Engineer: We are designing a minibinder of 67 residues against a PqqD family protein from an unclassified actinomycetote. Here are the two starting sequences.

Target: MVMLRRKDGVVQREVAGETFLVPIHGHLADLQELFVLNEVGRYIWDRLDGESPLDTLVAGVTAEFEVDTRQARLDVGAFLGQLEEAGLVEERTVAVA
Starting binder: GKKKRRLTFFVPMPDKGRRQPYILDIDDDDDDDGLDEILAIVIKVIRKRLEEDRAPAIRITLHFEAQ

Modelled complex:
């Protein structure tokens, strides 16, 4: 089962009540993209800790925002896909004891 | 005077494949403090889009030019 975690170097900013993800790796003028998150996106992003399977994220969204499970699964999946495409998350590496 | 830097940013529209450009001249004298200025402008531009769109994230692409 794949569990995603946030990559280092993604700045999270709150401006005028909106949440931004700002992937800066140097000077501001090198910034090529940013993401504006709604409440659901912020909820998911905060929980991308490498320990939360997809089903756990979906259940949390369903409970917190009163959306049905089918719609929550679509929203979580689409959001995670965007983050993977943009390189903002990585698979958790399984630790070997 | 101060040197200006042109910022173009693109907001995806509900019409698939289209992006709405917005072009601004911003001060080029403090990269670290400029982030909040840019984000404030982005919010003003996209507030209606945020109200209409339930997607967890909207991706904004940016391009900086020297003027």
């Amino acid at each position: 089962m794949v569990m995603l975690r946030r990559k280092d170097g993604v700045v999270q900013r709150e401006v005028a009540g909106e949440t931004f993800l700002v992937p800066i790796h140097g000077h501001l003028a090198d910034l090529q993209e940013l993401f504006v998150l709604n409440e659901v996106g912020r909820y998911i992003w905060d929980r991308l800790d490498g320990e939360s399977p997809l089903d756990t994220l979906v259940a949390g969204v369903t409970a917190e925002f009163e959306v049905d499970t089918r719609q929550a699964r679509l929203d979580v999946g689409a959001f995670l896909g965007q983050l993977e495409e943009a390189g903002l998350v990585e698979e958790r590496t399984v630790a070997v004891a | 005077g101060k040197k200006k830097r042109r910022l173009t940013f693109f907001v995806p529209m509900p019409d698939k494949g289209r992006r709405q450009p917005y072009i601004l001249d911003i001060d080029d004298d403090d990269d670290d403090d400029g982030l909040d200025e840019i984000l404030a402008i982005v919010i003003k531009v996209i507030r209606k889009r945020l109200e209409e769109d339930r997607a967890p994230a909207i991706r904004i692409t940016l391009h900086f030019e020297a003027q």

Where on the target does the binder sit?

Analyst: On a surface built from two stretches of strand, Arg13 to Val22 and Glu33 to Leu37, with Leu28 and Ala29 at one end and Phe79, Gln82 and Leu83 on a nearby helix. The binder's helix 1 lies over the first stretch, and its strand 3 pairs with the second through backbone hydrogen bonds. All of this comes from modelled structures, so every effect on binding we discuss is a prediction, not a measurement.

Engineer: The first candidate carries isoleucine 38 to valine and arginine 59 to serine. In the binder's helix, Ile38 rests on target Leu28. In strand 3, Arg59 forms a salt bridge with target Glu33 and lies against Phe35. What happens?

Analyst: The pair is predicted to be harmful, so the starting design stays the current lead. Val38 only grazes Leu28, while Ser59 keeps Phe35 and a hydrogen bond to Glu33. A likely reason is that serine has no charge to pair with the glutamate.

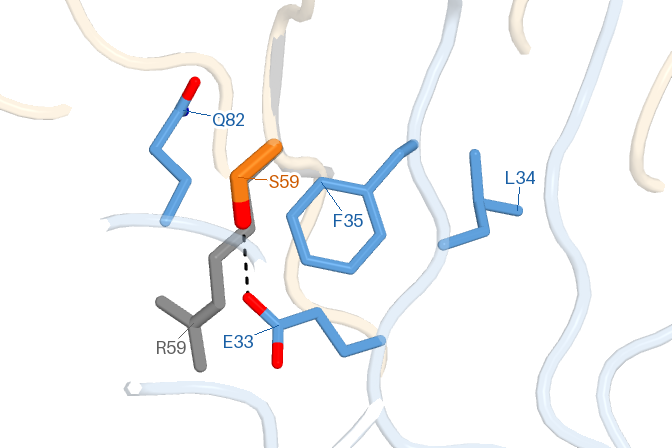
Arginine 59 to serine, with the old side chain in gray, the new one in orange and target residues Glu33, Leu34, Phe35 and Gln82 in blue. These views use one predicted model apiece and draw its polar contacts as dashes; some don't hold up in repeat predictions, and the text doesn't count them.

Engineer: Next, isoleucine 46 to leucine and arginine 54 to leucine. Ile46 sits on target Val36 from the helix, and Arg54, in the loop before strand 3, bonds to target Asn38 through its backbone.

Analyst: This candidate is also predicted to be harmful, and the lead is unchanged. Leu54 keeps the backbone bond, as it can without arginine's side chain. Leu46 has little left of its contact with Val36, which may be part of the cost.

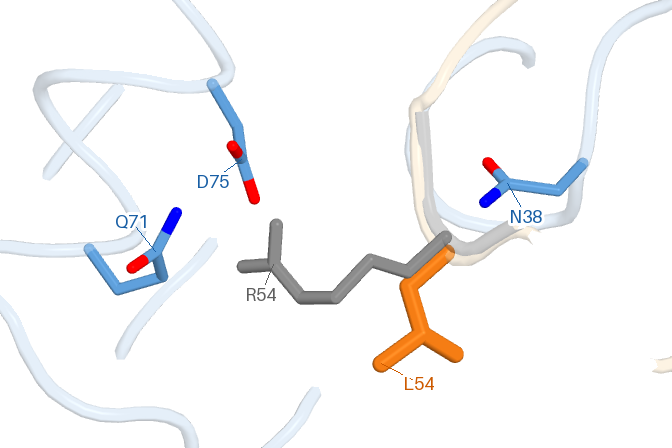
Arginine 54 to leucine, near target residues Asn38, Gln71 and Asp75.

Engineer: Now proline 56 to serine with phenylalanine 64 to tyrosine. Pro56 shares a backbone hydrogen bond with target Asn38 and touches Val40, Asp75 and Phe79. Phe64, in strand 3, covers target Ala29 and Leu31.

Analyst: Together they are expected to be harmful, and the lead stands. Ser56 keeps the backbone bond but touches only Phe79. Tyr64 gains a hydrogen bond to the backbone of target Leu28 and holds Leu31, yet loses Ala29. Small, polar serine probably offers less greasy contact than proline.

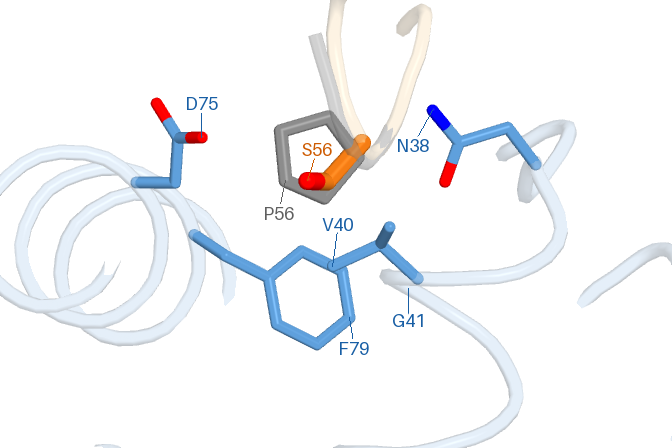
Proline 56 to serine, with target residues Asn38, Val40, Gly41, Asp75 and Phe79.

Engineer: The same proline changes again: proline 56 to histidine, alongside arginine 59 to methionine. The old contacts are the ones we have covered.

Analyst: Predicted harmful, so no change of lead. His56 still bonds to Asn38 through its backbone, but its side chain now meets target Gln71 and Asp75 instead of Phe79. Met59 gathers Phe35, Leu37, Gln82 and Leu83. Even so, methionine cannot replace the charge pairing with Glu33, a plausible part of the loss.

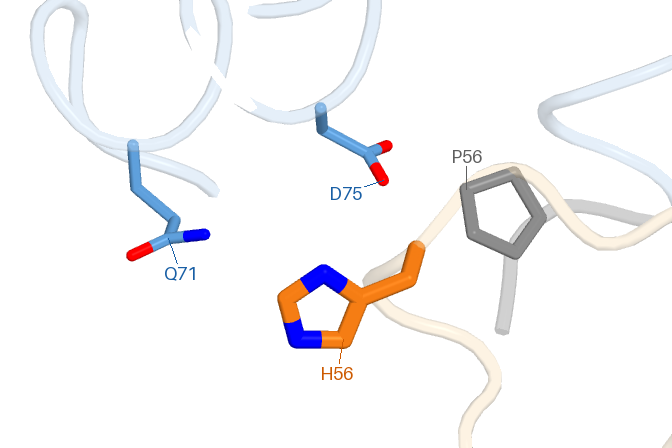
Proline 56 to histidine, with the old binder laid onto the new pose and target residues Gln71 and Asp75 shown.

Engineer: Next come leucine 62 to lysine and phenylalanine 64 to valine. Leu62 pairs with target Gln32 through the backbone and covers Leu31, Gln32, Glu33 and Leu34. Phe64 still sits on Ala29 and Leu31.

Analyst: This one is predicted to be strongly harmful, and it is dropped. Lys62 keeps its backbone bond but touches only Gln32, and Val64 has no lasting target contact. The inference is that a charged side chain and a smaller one leave this greasy patch poorly covered. The two effects can't be separated.

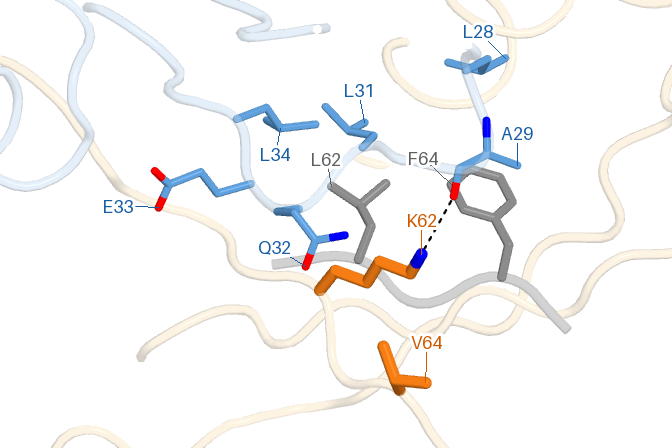
Leucine 62 to lysine and phenylalanine 64 to valine, with target residues Leu28, Ala29, Leu31, Gln32, Glu33 and Leu34.

Engineer: Moving to the helix: aspartate 31 to serine and leucine 39 to asparagine. Asp31 just brushes target Leu28, whereas Leu39 lies against Arg13, Val15 and Phe20.

Analyst: Again the prediction is strongly harmful, and the lead holds. Neither new residue keeps a steady target contact, and neighbouring Ile38 comes away from Leu28. Polar asparagine is presumably a poor match for the greasy surface Leu39 covered.

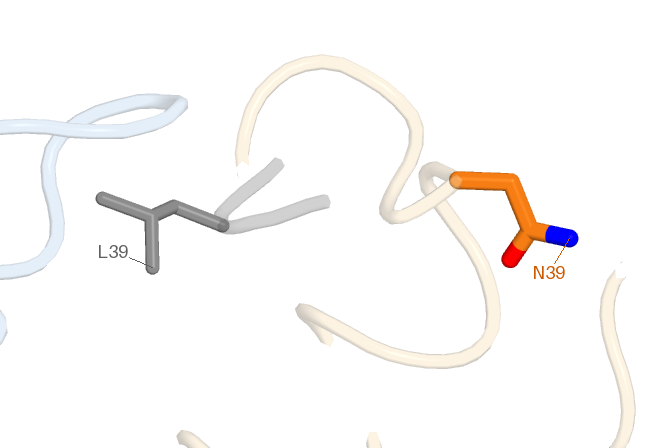
Leucine 39 to asparagine, with the old binder laid onto the new pose and no target residue close enough to be drawn.

Engineer: Three mutations now: arginine 5 to lysine, isoleucine 60 to phenylalanine and phenylalanine 64 to methionine. Arg5 grazes target Ala29. Ile60 pairs with Leu34 through the backbone and also rests on it. Phe64 is as before.

Analyst: The trio is predicted to be harmful, leaving the lead in place. Phe60 keeps its pairing and adds Val36, but Lys5 loses its light contact and Met64 only skims Leu28 and Leu31. Losing the aromatic ring at 64 may outweigh the gain at 60, though nothing here isolates it.

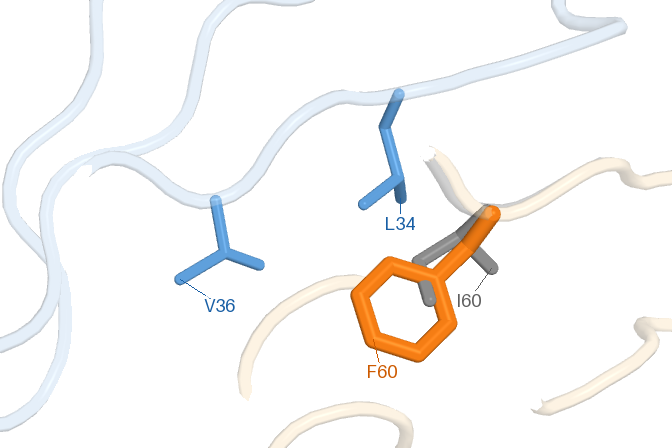
Isoleucine 60 to phenylalanine, with target residues Leu34 and Val36.

Engineer: Then aspartate 31 to glutamate with leucine 35 to lysine. Asp31 has its slight contact with Leu28, and Leu35 sits on target Arg13, Val22 and Leu28.

Analyst: This is predicted to be harmful too, and is not carried forward. Glu31 has no steady contact, and Lys35 keeps only Leu28. Putting a positive charge near the target's own positive Arg13 is a likely drawback.

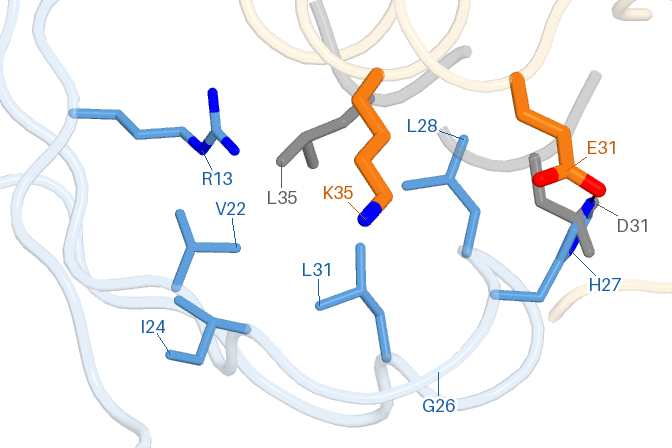
Leucine 35 to lysine and aspartate 31 to glutamate, with target residues Arg13, Val22, Ile24, Gly26, His27, Leu28 and Leu31.

Engineer: The next candidate has alanine 40 to glutamate, leucine 50 to arginine and histidine 63 to glutamate. Ala40 touches target Val15 lightly, Leu50 rests on Glu18 and Val36 near the end of the helix, and His63 touches nothing on the target.

Analyst: This set is predicted to be helpful and becomes the current lead. Glu40 and Glu63 behave like the residues they replace, while Arg50 now lies against target Asn38. A positive side chain near the acidic Glu18 may suit the site, but the contacts don't show which mutation helps.

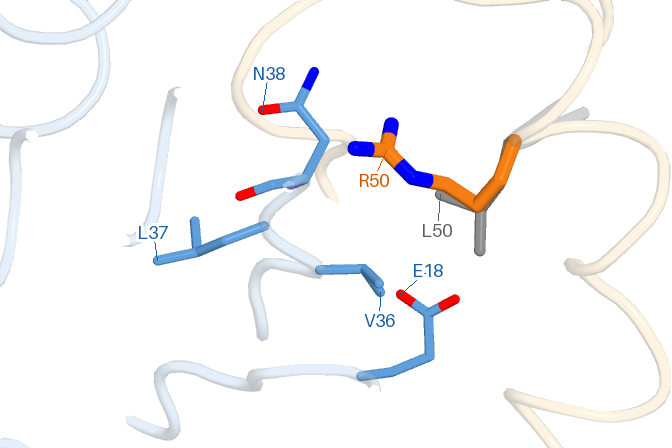
Leucine 50 to arginine, with target residues Glu18, Val36, Leu37 and Asn38.

Engineer: On that new lead, aspartate 15 to glycine and isoleucine 58 to valine. Asp15 is in a loop away from the target, and Ile58 pairs with target Val36 through its backbone.

Analyst: The change looks harmless: predicted binding is about the same, so the lead stays. Val58 keeps the backbone pairing and Gly15 still touches nothing. Valine is only slightly smaller than isoleucine, which fits the flat result.

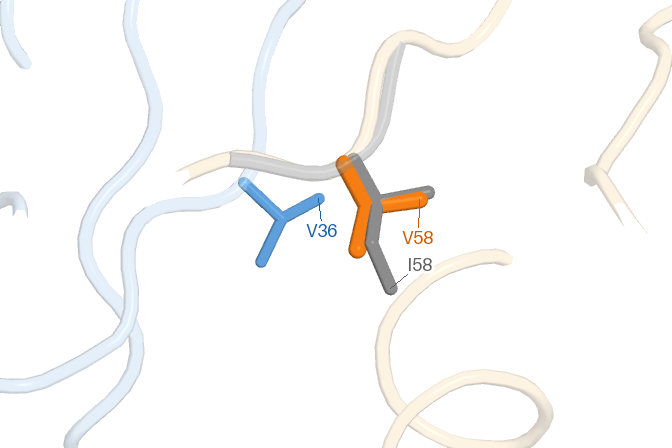
Isoleucine 58 to valine, with target residue Val36.

Engineer: Methionine 13 to valine and alanine 57 to isoleucine. Met13 has no steady target contact, and Ala57, in strand 3, touches target Phe79.

Analyst: Predicted to be helpful, and this pair is carried forward as the current lead. Val13 remains clear of the target, while Ile57 reaches Phe35, Leu37, Phe79 and Gln82. The larger greasy side chain probably fills space that alanine left open, although the two were changed together.

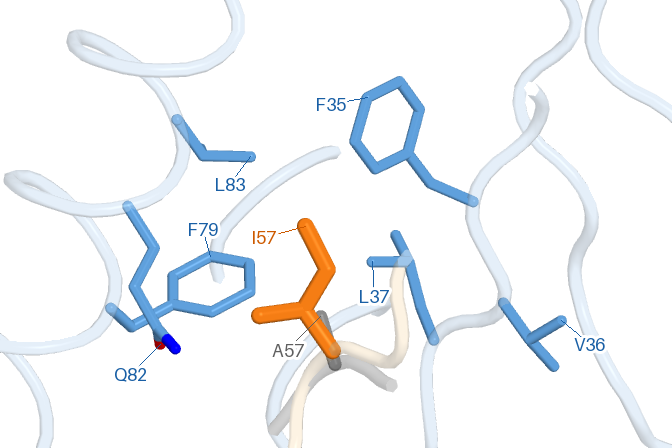
Alanine 57 to isoleucine, with target residues Phe35, Val36, Leu37, Phe79, Gln82 and Leu83.

Engineer: What about proline 12 to serine and aspartate 53 to glutamate? Neither old residue touches the target.

Analyst: Even so, the combination is predicted to be harmful, and the lead is kept. The new residues don't touch the target either. Elsewhere, Arg50 loses both its salt bridge with target Glu18, present in the current lead, and its contact with Asn38. Why these distant changes would do that is not clear from the contacts.

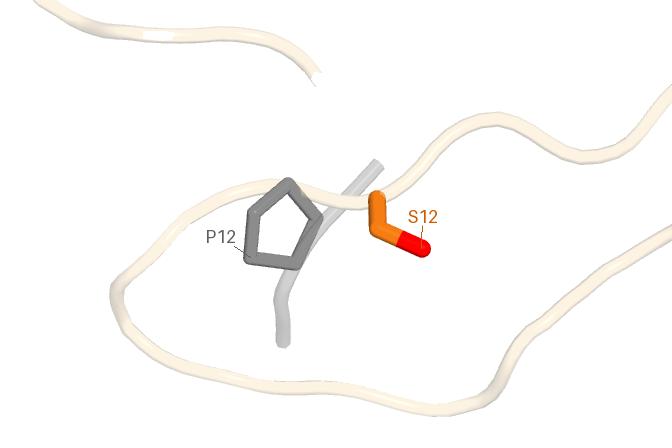
Proline 12 to serine, with the old binder laid onto the new pose and no target residue close enough to be drawn.

Engineer: Isoleucine 41 to lysine comes with proline 56 to alanine. Ile41 has no steady target contact. In the current lead, Pro56 has its backbone bond with Asn38 and touches Phe79.

Analyst: That pair is predicted to be helpful and gives us a new current lead. Ala56 keeps both of proline's contacts, and Lys41 stays off the target. Binder Asp31 also gains a hydrogen bond to the backbone of target Leu28. The contacts don't say which mutation deserves the credit.

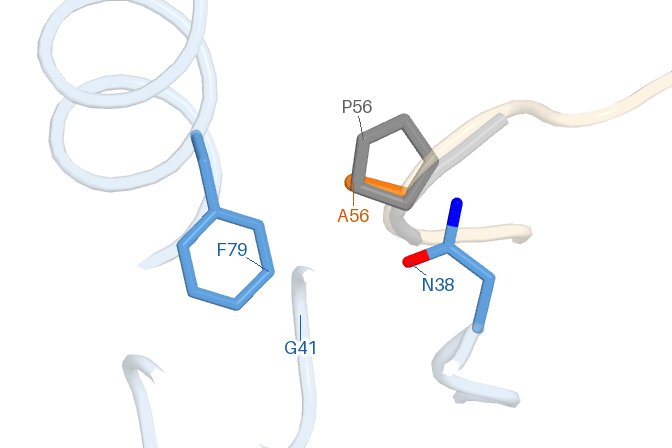
Proline 56 to alanine, with target residues Asn38, Gly41 and Phe79.

Engineer: Now aspartate 27 to proline and arginine 50 to valine. Asp27 is in strand 2, off the target. Arg50 holds its salt bridge with Glu18 and rests on Asn38.

Analyst: The forecast is harmful, so the lead is unchanged. Val50 merely skims Glu18 and Val36, and Pro27 makes no contact. Valine has no charge to offer Glu18, a probable contributor, but the proline may matter as well.

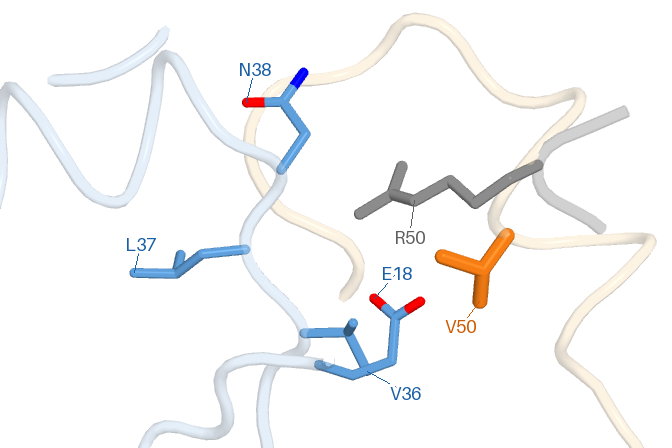
Arginine 50 to valine, with target residues Glu18, Val36, Leu37 and Asn38.

Engineer: Aspartate 15 to glycine and isoleucine 58 to valine return, this time on the newer lead. The old contacts are the same: none for Asp15, backbone pairing with Val36 for Ile58.

Analyst: Once more the pair is predicted to be harmless, with no real difference and no change of lead. Val58 still pairs with Val36, consistent with a position where the backbone does most of the work.

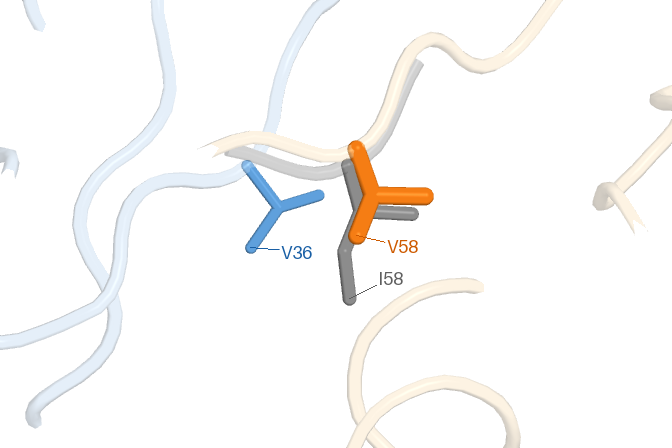
Isoleucine 58 to valine in the newer lead, with target residue Val36.

Engineer: And aspartate 29 to glutamate, aspartate 53 to glutamate and threonine 61 to valine? Asp29 and Asp53 are loop residues without steady contacts, and Thr61 lightly touches target Gln32 and Glu33.

Analyst: Predicted harmful, and set aside. Glu29 brushes Leu28, Glu53 touches nothing, and Val61 matches threonine's light contacts. Asp31 loses its bond to the Leu28 backbone, while neighbouring Asp30 gains one. That trade doesn't clearly explain the result.

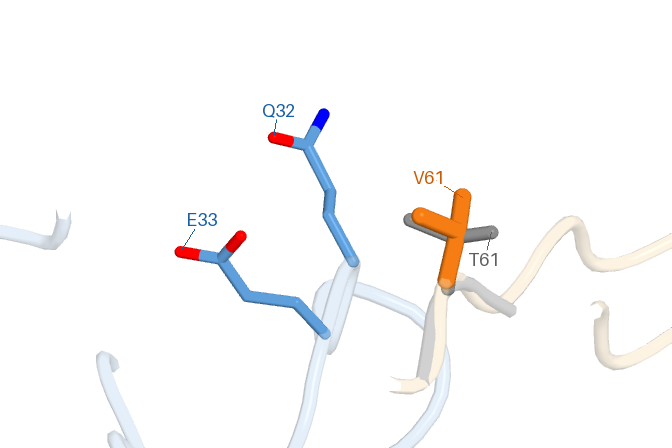
Threonine 61 to valine, with target residues Gln32 and Glu33.

Engineer: That was the last candidate. Which design finishes on top?

Analyst: The lead that gained lysine 41 and alanine 56. It also carries glutamate 40, arginine 50, glutamate 63, valine 13 and isoleucine 57, and its predicted binding is far better than the starting design's.

Final binder: GKKKRRLTFFVPVPDKGRRQPYILDIDDDDDDDGLDEILEKVIKVIRKRREEDRAAIIRITLEFEAQ

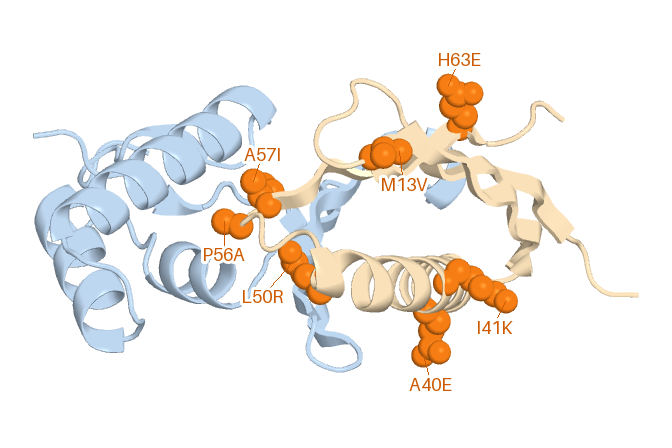
The whole final complex, with the target in pale blue, the binder in pale orange and the side chains that differ from the start as orange spheres.

Engineer: So what does this target want from a binder?

Analyst: The predictions favor a greasy helix face: leucine at 35 and 39, where lysine and asparagine came out badly, and isoleucine at 38 and 46, though the evidence there is thinner. At 50, arginine looks better than leucine or valine, plausibly because it can pair with target Glu18.

In strand 3, they favor leucine at 62 and phenylalanine at 64, over Leu31 and its neighbours. Tyrosine, valine and methionine at 64 all appeared in losing combinations. Arginine suits 59, facing Glu33, and a larger greasy residue such as isoleucine suits 57, near Phe79. Position 58 accepts isoleucine or valine. At 56, alanine appeared in a winning pair, serine and histidine in losing ones.

What to avoid is polar or charged side chains where the helix and strand cover greasy surface, and giving up the charges that face Glu18 and Glu33. Residues off the target deserve care too, since changes there sometimes came with predicted losses. Most mutations arrived in groups, so these are leanings, not proofs.